Mutating a minibinder against cytochrome c

The target is cytochrome c from Bacteriovoracaceae.

Target sequence: MKCVFLLAFMVLNLTFSQSFAQDSVKGKTLFASCISCHGDLGMGSASLKAPKLAGQHDWYIIKQLTEIKSGVRKISDSSPYKGLSDQDIKDLAAYIVTL

Starting binder sequence: MKEKLLKFIKDKTKDKIKKIEEEKDILYVTDKDGNEYEADLVLKDDGELYVALQWFDKNGAFAEYYKYDKKTKKFKLAN

Computed backbone of the complex, before any changes:
């Protein structure tokens, strides 16, 4: 009787846990690759032509990274972005909006 | 669509445009002072129209967001 309740409860919790959309802690780790151009606070760099990320909206960050990854938006060096998964992009956006 | 974006950037730059290049829904603009702008027109899932504006000048990198106001037919700062 109690084991059946615990199993159903655990299965439901596992499915909720697996549906996390964004993870800003993972995004901070991923952001380490962006710091050389955008700065550790995301202030950007005019000399490197790296846009300001601080104050950006998550929907726009997701759009831009997705388009760069797919090649829809062309940039001079897209190779750092090609390895990002769709989930990585969401995690990055969740971190960047904290800046 | 592109007419709204062009009007927006002409207003933002006070018509001091030196160069405009277009790629898809993005305008890349250089003004007569050498400032470089990127204006991206986006229709969001909520049905609202936005411009994501990014630019560089001698003072650094900047970003602003604008939302289209149907009453005034102008983009208003949304930040």

All structures and binding effects here are computed, not measured.

Round 1. Is Gln54Tyr/Tyr65Thr expected to enhance or reduce affinity?

Result: Expected to do neither, so the starting binder remains the working design. Binder Tyr54 keeps the contact with target Pro51, reaches Tyr60 and hydrogen-bonds to Gln56. The small Thr65 still meets target Gln56 and His57 but loses Trp59 and Tyr60. Gain and loss may cancel.

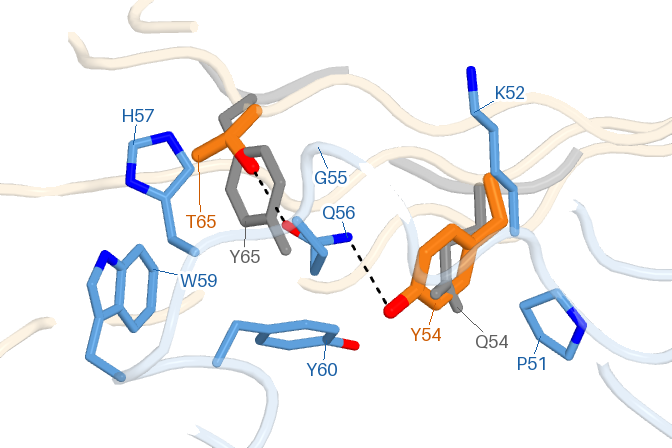
Gln54Tyr/Tyr65Thr near target Pro51, Gln56, His57, Trp59 and Tyr60, with old side chains gray, new ones orange and target residues blue. Throughout, dashed lines are the polar contacts of just the one model drawn; the description keeps to bonds found in a majority of the models.

Round 2. Does predicted binding rise after Tyr28Trp/Phe56Leu/Tyr65Arg?

Result: No, it falls sharply, and no reliable complex is modelled. Binder Tyr28 only grazed target Arg73, but Phe56 covered the target loop from Ser45 to Pro51, and Tyr65 lay against Gln56, His57, Trp59 and Tyr60. Removing both rings is the likely cause.

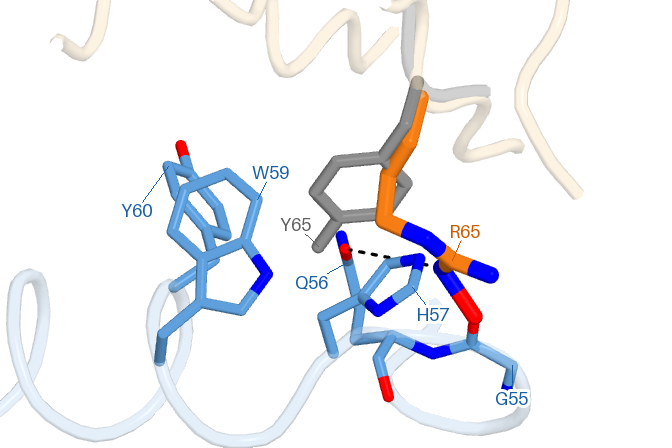
Tyr65Arg near target Gln56, His57, Trp59 and Tyr60.

Round 3. Would you estimate that Lys44Phe/Gln54Asp strengthens, weakens or preserves binding?

Result: Preserves it, by this estimate, and the working design stands. Binder Phe44 rests on target Trp59 as the lysine did, and Asp54 adds a hydrogen bond to target Gln56. Binder Tyr50 slips off Trp59, perhaps offsetting that gain.

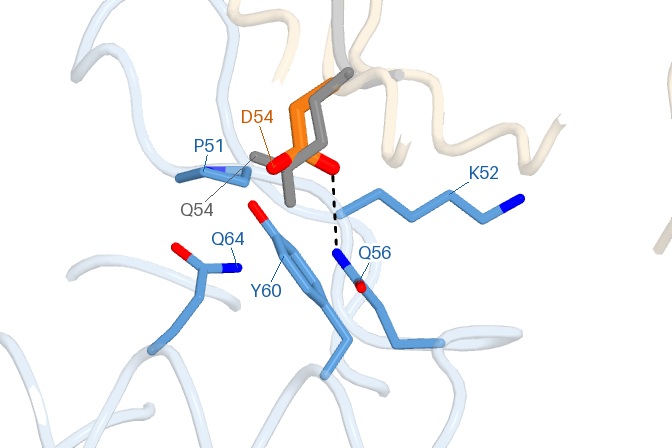
Gln54Asp near target Pro51, Gln56 and Tyr60.

Round 4. Is Tyr50Trp/Phe62His expected to raise or lower affinity?

Result: Expected to raise it, and this becomes the working design. Binder Tyr50 touched only target Trp59, while the broader tryptophan also reaches His57. Binder position 62 just brushes target Lys52 either way, so Trp50 is the likelier contributor, though it is not tested alone. The gain comes despite binder Tyr65 losing Trp59 and its hydrogen bond to the His57 backbone.

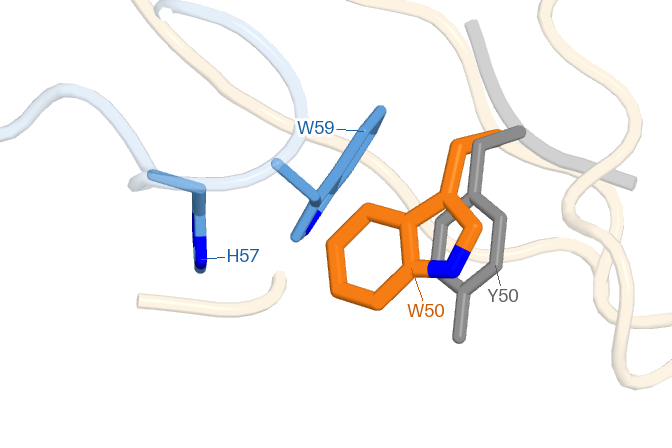
Tyr50Trp beside target His57 and Trp59.

Round 5. Does binding rise in the model after Phe56Val?

Result: No, it falls. Binder Phe56 spread across target Ser45, Ala46, Lys49, Ala50 and Pro51, whereas valine reaches only Ala46. Both are hydrophobic, so this loop seems to need the breadth of the ring.

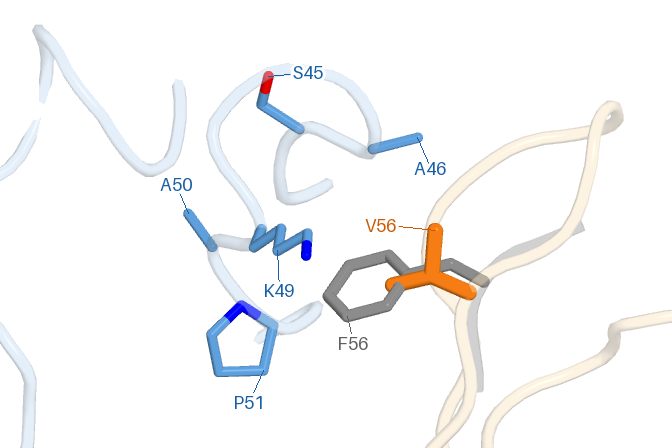
Phe56Val against target Ser45, Ala46, Lys49, Ala50 and Pro51.

Round 6. What is your best estimate of how Glu36Lys affects binding?

Result: Weakens it, by this estimate. Binder Glu36 formed a salt bridge with target Lys49, and the lysine finds no stable partner. Reversing the charge presumably costs that attraction. Binder Asp40 also ends up near the like-charged target Glu67.

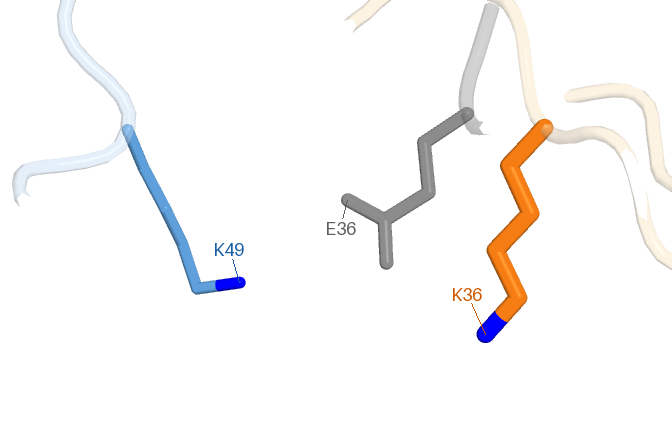
Glu36Lys near target Lys49.

Round 7. Should we expect Lys44Phe/Trp50Gln/Phe56Val to enhance or reduce affinity?

Result: Expected to reduce it greatly, with no dependable bound structure. Val56 was already costly alone, and the binder now also gives up the tryptophan that covered target His57 and Trp59. Those losses probably compound, while the role of Phe44 is unclear.

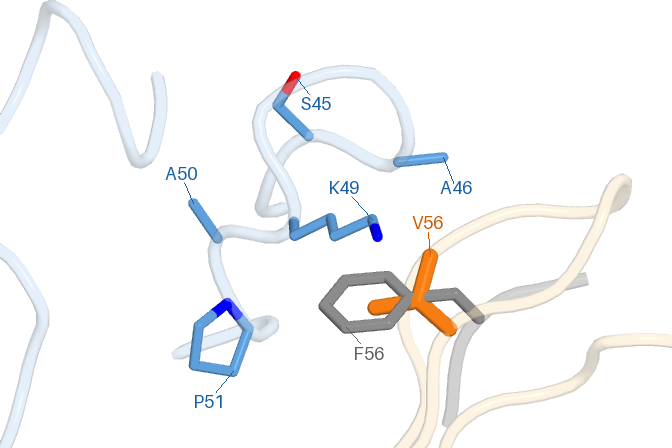
Phe56Val beside the target loop from Ser45 to Pro51.

Round 8. Is binding predicted to rise after Asp40Leu/Val42Trp?

Result: No, it falls steeply, and the model cannot place the binder with confidence. Binder Asp40 hydrogen-bonded to target Tyr60 and formed a salt bridge with Lys63, and leucine can do neither. Binder Val42 sat against target Trp59, Tyr60 and Lys63, where tryptophan may be too bulky.

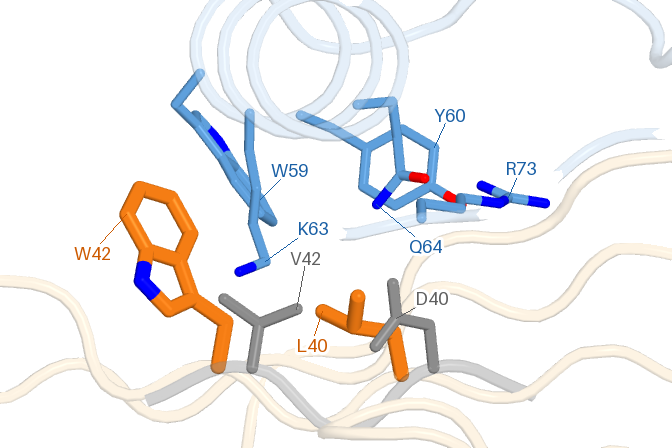
Asp40Leu/Val42Trp near target Trp59, Tyr60 and Lys63.

Round 9. By your estimate, does Trp50Tyr/Ala63Glu strengthen, weaken or preserve binding?

Result: Weakens it, by this estimate. Back as tyrosine, binder position 50 keeps target Trp59 but loses His57. Binder Glu63 leans on target Gln56 and forms no salt bridge with nearby Lys52. This fits a preference for Trp50, although the glutamate may share the blame.

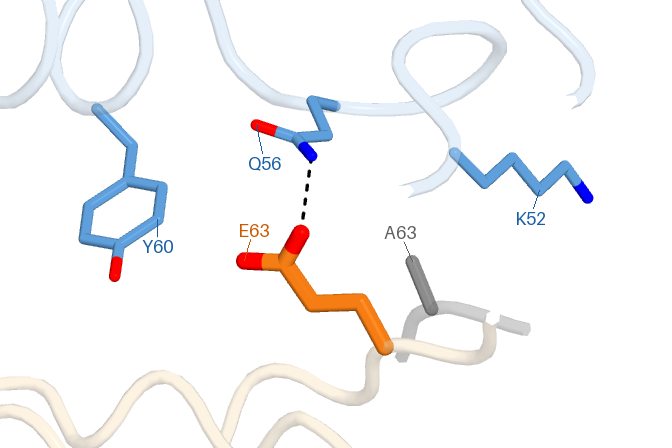
Ala63Glu near target Lys52, Gln56 and Tyr60.

Round 10. Is Asp57Phe/Tyr65Leu expected to help or hurt affinity?

Result: Expected to hurt it. Binder position 57 hardly meets target Ala46 before or after. Binder Leu65 touches target His57 and Trp59 but gives up Tyr60 and the hydrogen bond to Gln56. Hydrophobic bulk alone seems a poor substitute for tyrosine, though Phe57 may also matter.

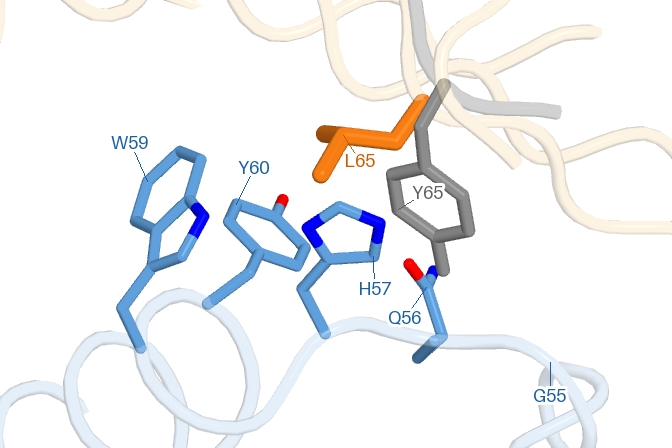
Tyr65Leu near target Gln56, His57, Trp59 and Tyr60.

Round 11. Does computed binding rise after Lys44Phe/Asp57Leu?

Result: No, it falls a long way. Binder position 44 still rests on target Trp59, and position 57 stays at the fringe, so their own contacts do not explain the drop. Elsewhere, binder Trp50 loses target His57, Phe56 loses Ser45 and Ala61 loses Gly44. Since Phe44 was tolerated in round 3, replacing binder Asp57 may disturb its loop, but that is unproven.

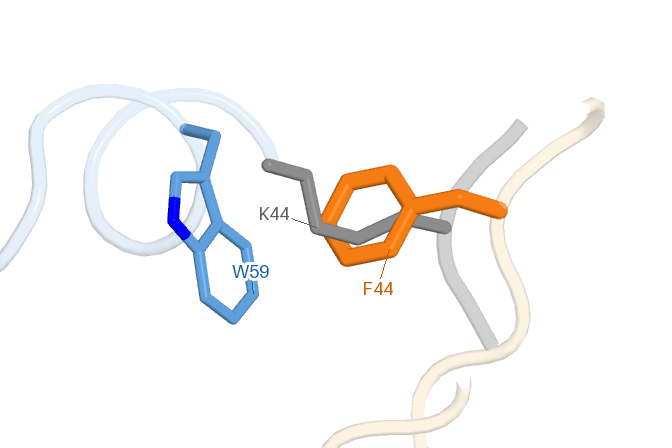
Lys44Phe beside target Trp59.

Round 12. Would you estimate stronger, weaker or unchanged binding with Asp40Trp/Phe56Ser?

Result: Much weaker, by this estimate, and no trustworthy complex emerges. Tryptophan lacks the charge that paired binder Asp40 with target Lys63, and serine is far too small to cover the target loop as Phe56 did. Either loss could contribute.

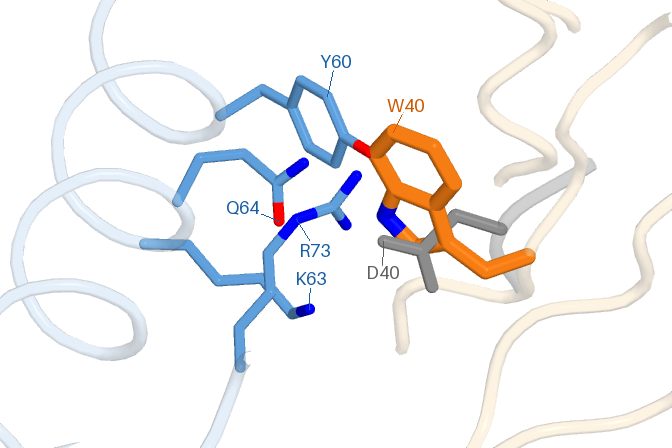
Asp40Trp near target Tyr60, Lys63 and Gln64, with the variant laid onto the earlier design's pose.

Round 13. Is Asp40Met expected to be affinity-enhancing or affinity-reducing?

Result: Expected to be reducing. Binder Met40 lies against target Lys63 and Gln64, but the salt bridge to Lys63 and the hydrogen bond to Tyr60 are gone. This lone mutation suggests that nonpolar contact cannot replace the carboxylate, in line with rounds 8 and 12.

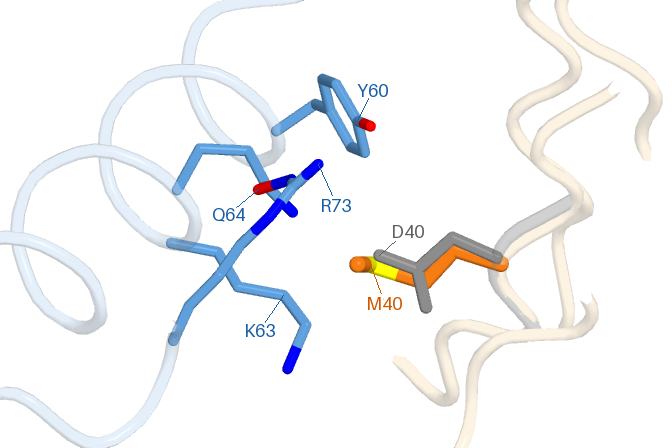
Asp40Met near target Tyr60, Lys63 and Gln64.

Round 14. Does predicted binding rise after Ala52Pro?

Result: Yes, it rises greatly, giving a new working design. Binder Ala52 touched only target Tyr60, while proline meets both Trp59 and Tyr60. Binder Tyr65 also regains Trp59 and its hydrogen bond to the His57 backbone. Proline often disrupts strands, but its ring packs well on aromatic side chains and here probably fills space beside this pair.

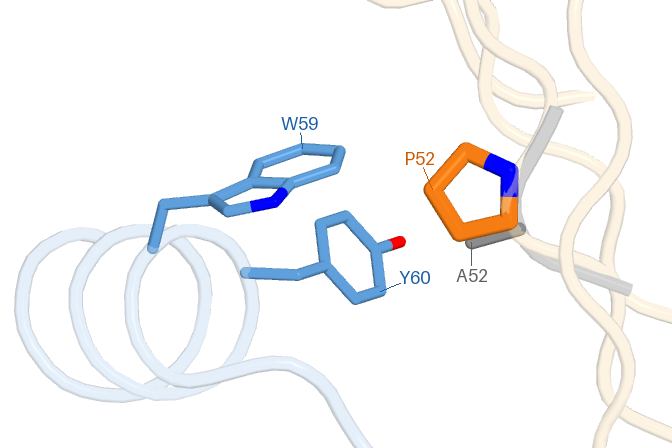
Ala52Pro against target Trp59 and Tyr60.

Round 15. What would you estimate Ile26Met/Gln54Asn/Gly60Phe does to binding?

Result: Strengthens it, by this estimate, and all three mutations join the working design. Binder Met26 rests on target Arg73 as isoleucine did, and Phe60 scarcely reaches target Ala46. Binder Asn54 keeps target Pro51 and adds a hydrogen bond to Gln56. Tyr54 and Asp54 made that bond in rounds with no net gain, so it cannot simply take the credit.

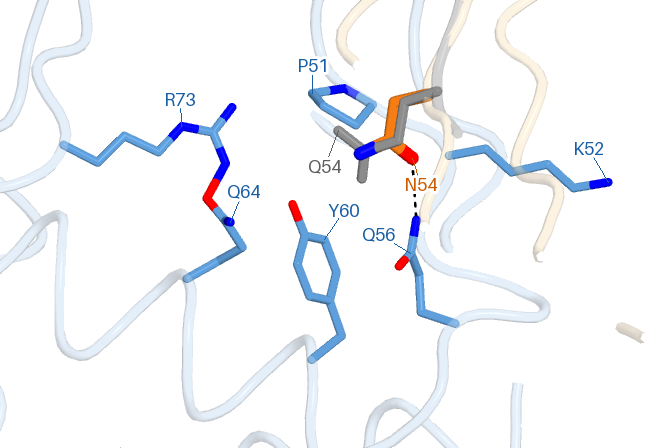
Gln54Asn near target Pro51, Gln56 and Tyr60.

Round 16. Is Lys24Val/Tyr65Glu expected to enhance or reduce affinity?

Result: Expected to reduce it greatly. Binder Val24 loses the lysine's contact with target Val72, and Met26 comes off Arg73. Binder Glu65 only skims target Tyr60, giving up the tyrosine's packing and its hydrogen bonds to Gln56 and the His57 backbone. That looks like the larger loss, though the two mutations are not separated.

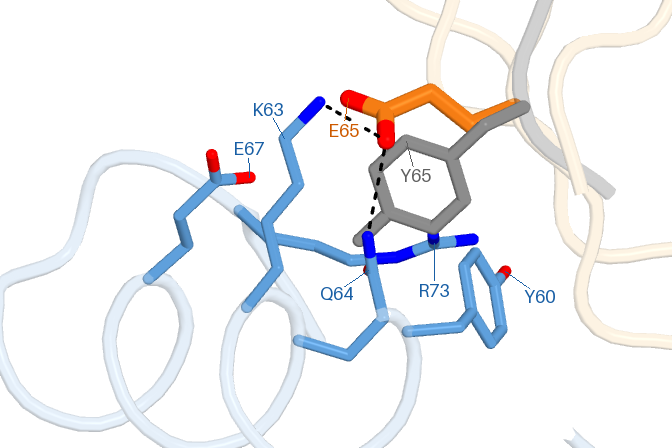
Tyr65Glu with target Tyr60, Lys63 and Glu67, the old binder laid onto the new pose.

The best design comes from round 15 and carries Ile26Met/Tyr50Trp/Ala52Pro/Gln54Asn/Gly60Phe/Phe62His. Its interface is modelled with confidence, and it is predicted to bind far better than the starting binder.

Final binder sequence: MKEKLLKFIKDKTKDKIKKIEEEKDMLYVTDKDGNEYEADLVLKDDGELWVPLNWFDKNFAHAEYYKYDKKTKKFKLAN

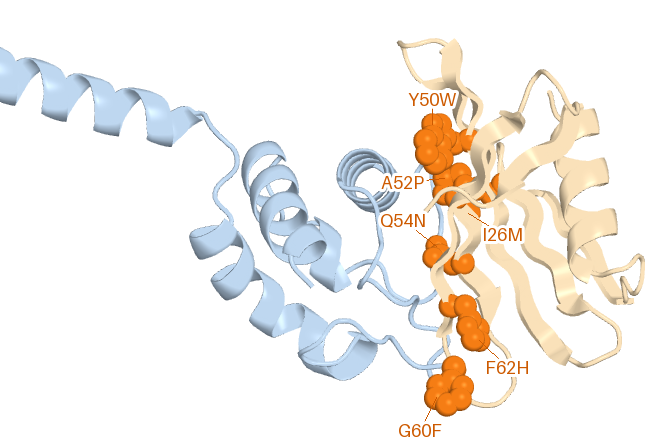
The whole final complex, with the target pale blue, the binder pale orange and side chains that differ from the start as orange spheres.

What, then, does this target want? The predictions favor close packing around target His57, Trp59 and Tyr60, supplied by binder Val42, Trp50, Pro52 and Tyr65, with Pro52 the clearest single gain. They favor a broad ring at binder position 56 for the target loop from Ser45 to Pro51. Acidic side chains at binder positions 36 and 40 suit target Lys49 and Lys63, and the untested binder Glu38 likewise pairs with target Arg73. Binder position 54 accepts several hydrogen-bond partners for target Gln56.

The predictions argue against shrinking binder Phe56, reversing the charge of Glu36 or making Asp40 hydrophobic. On less direct evidence, they also discourage a bulky residue at binder position 42, a hydrophobic one at 57, and leucine or a charged residue in place of Tyr65.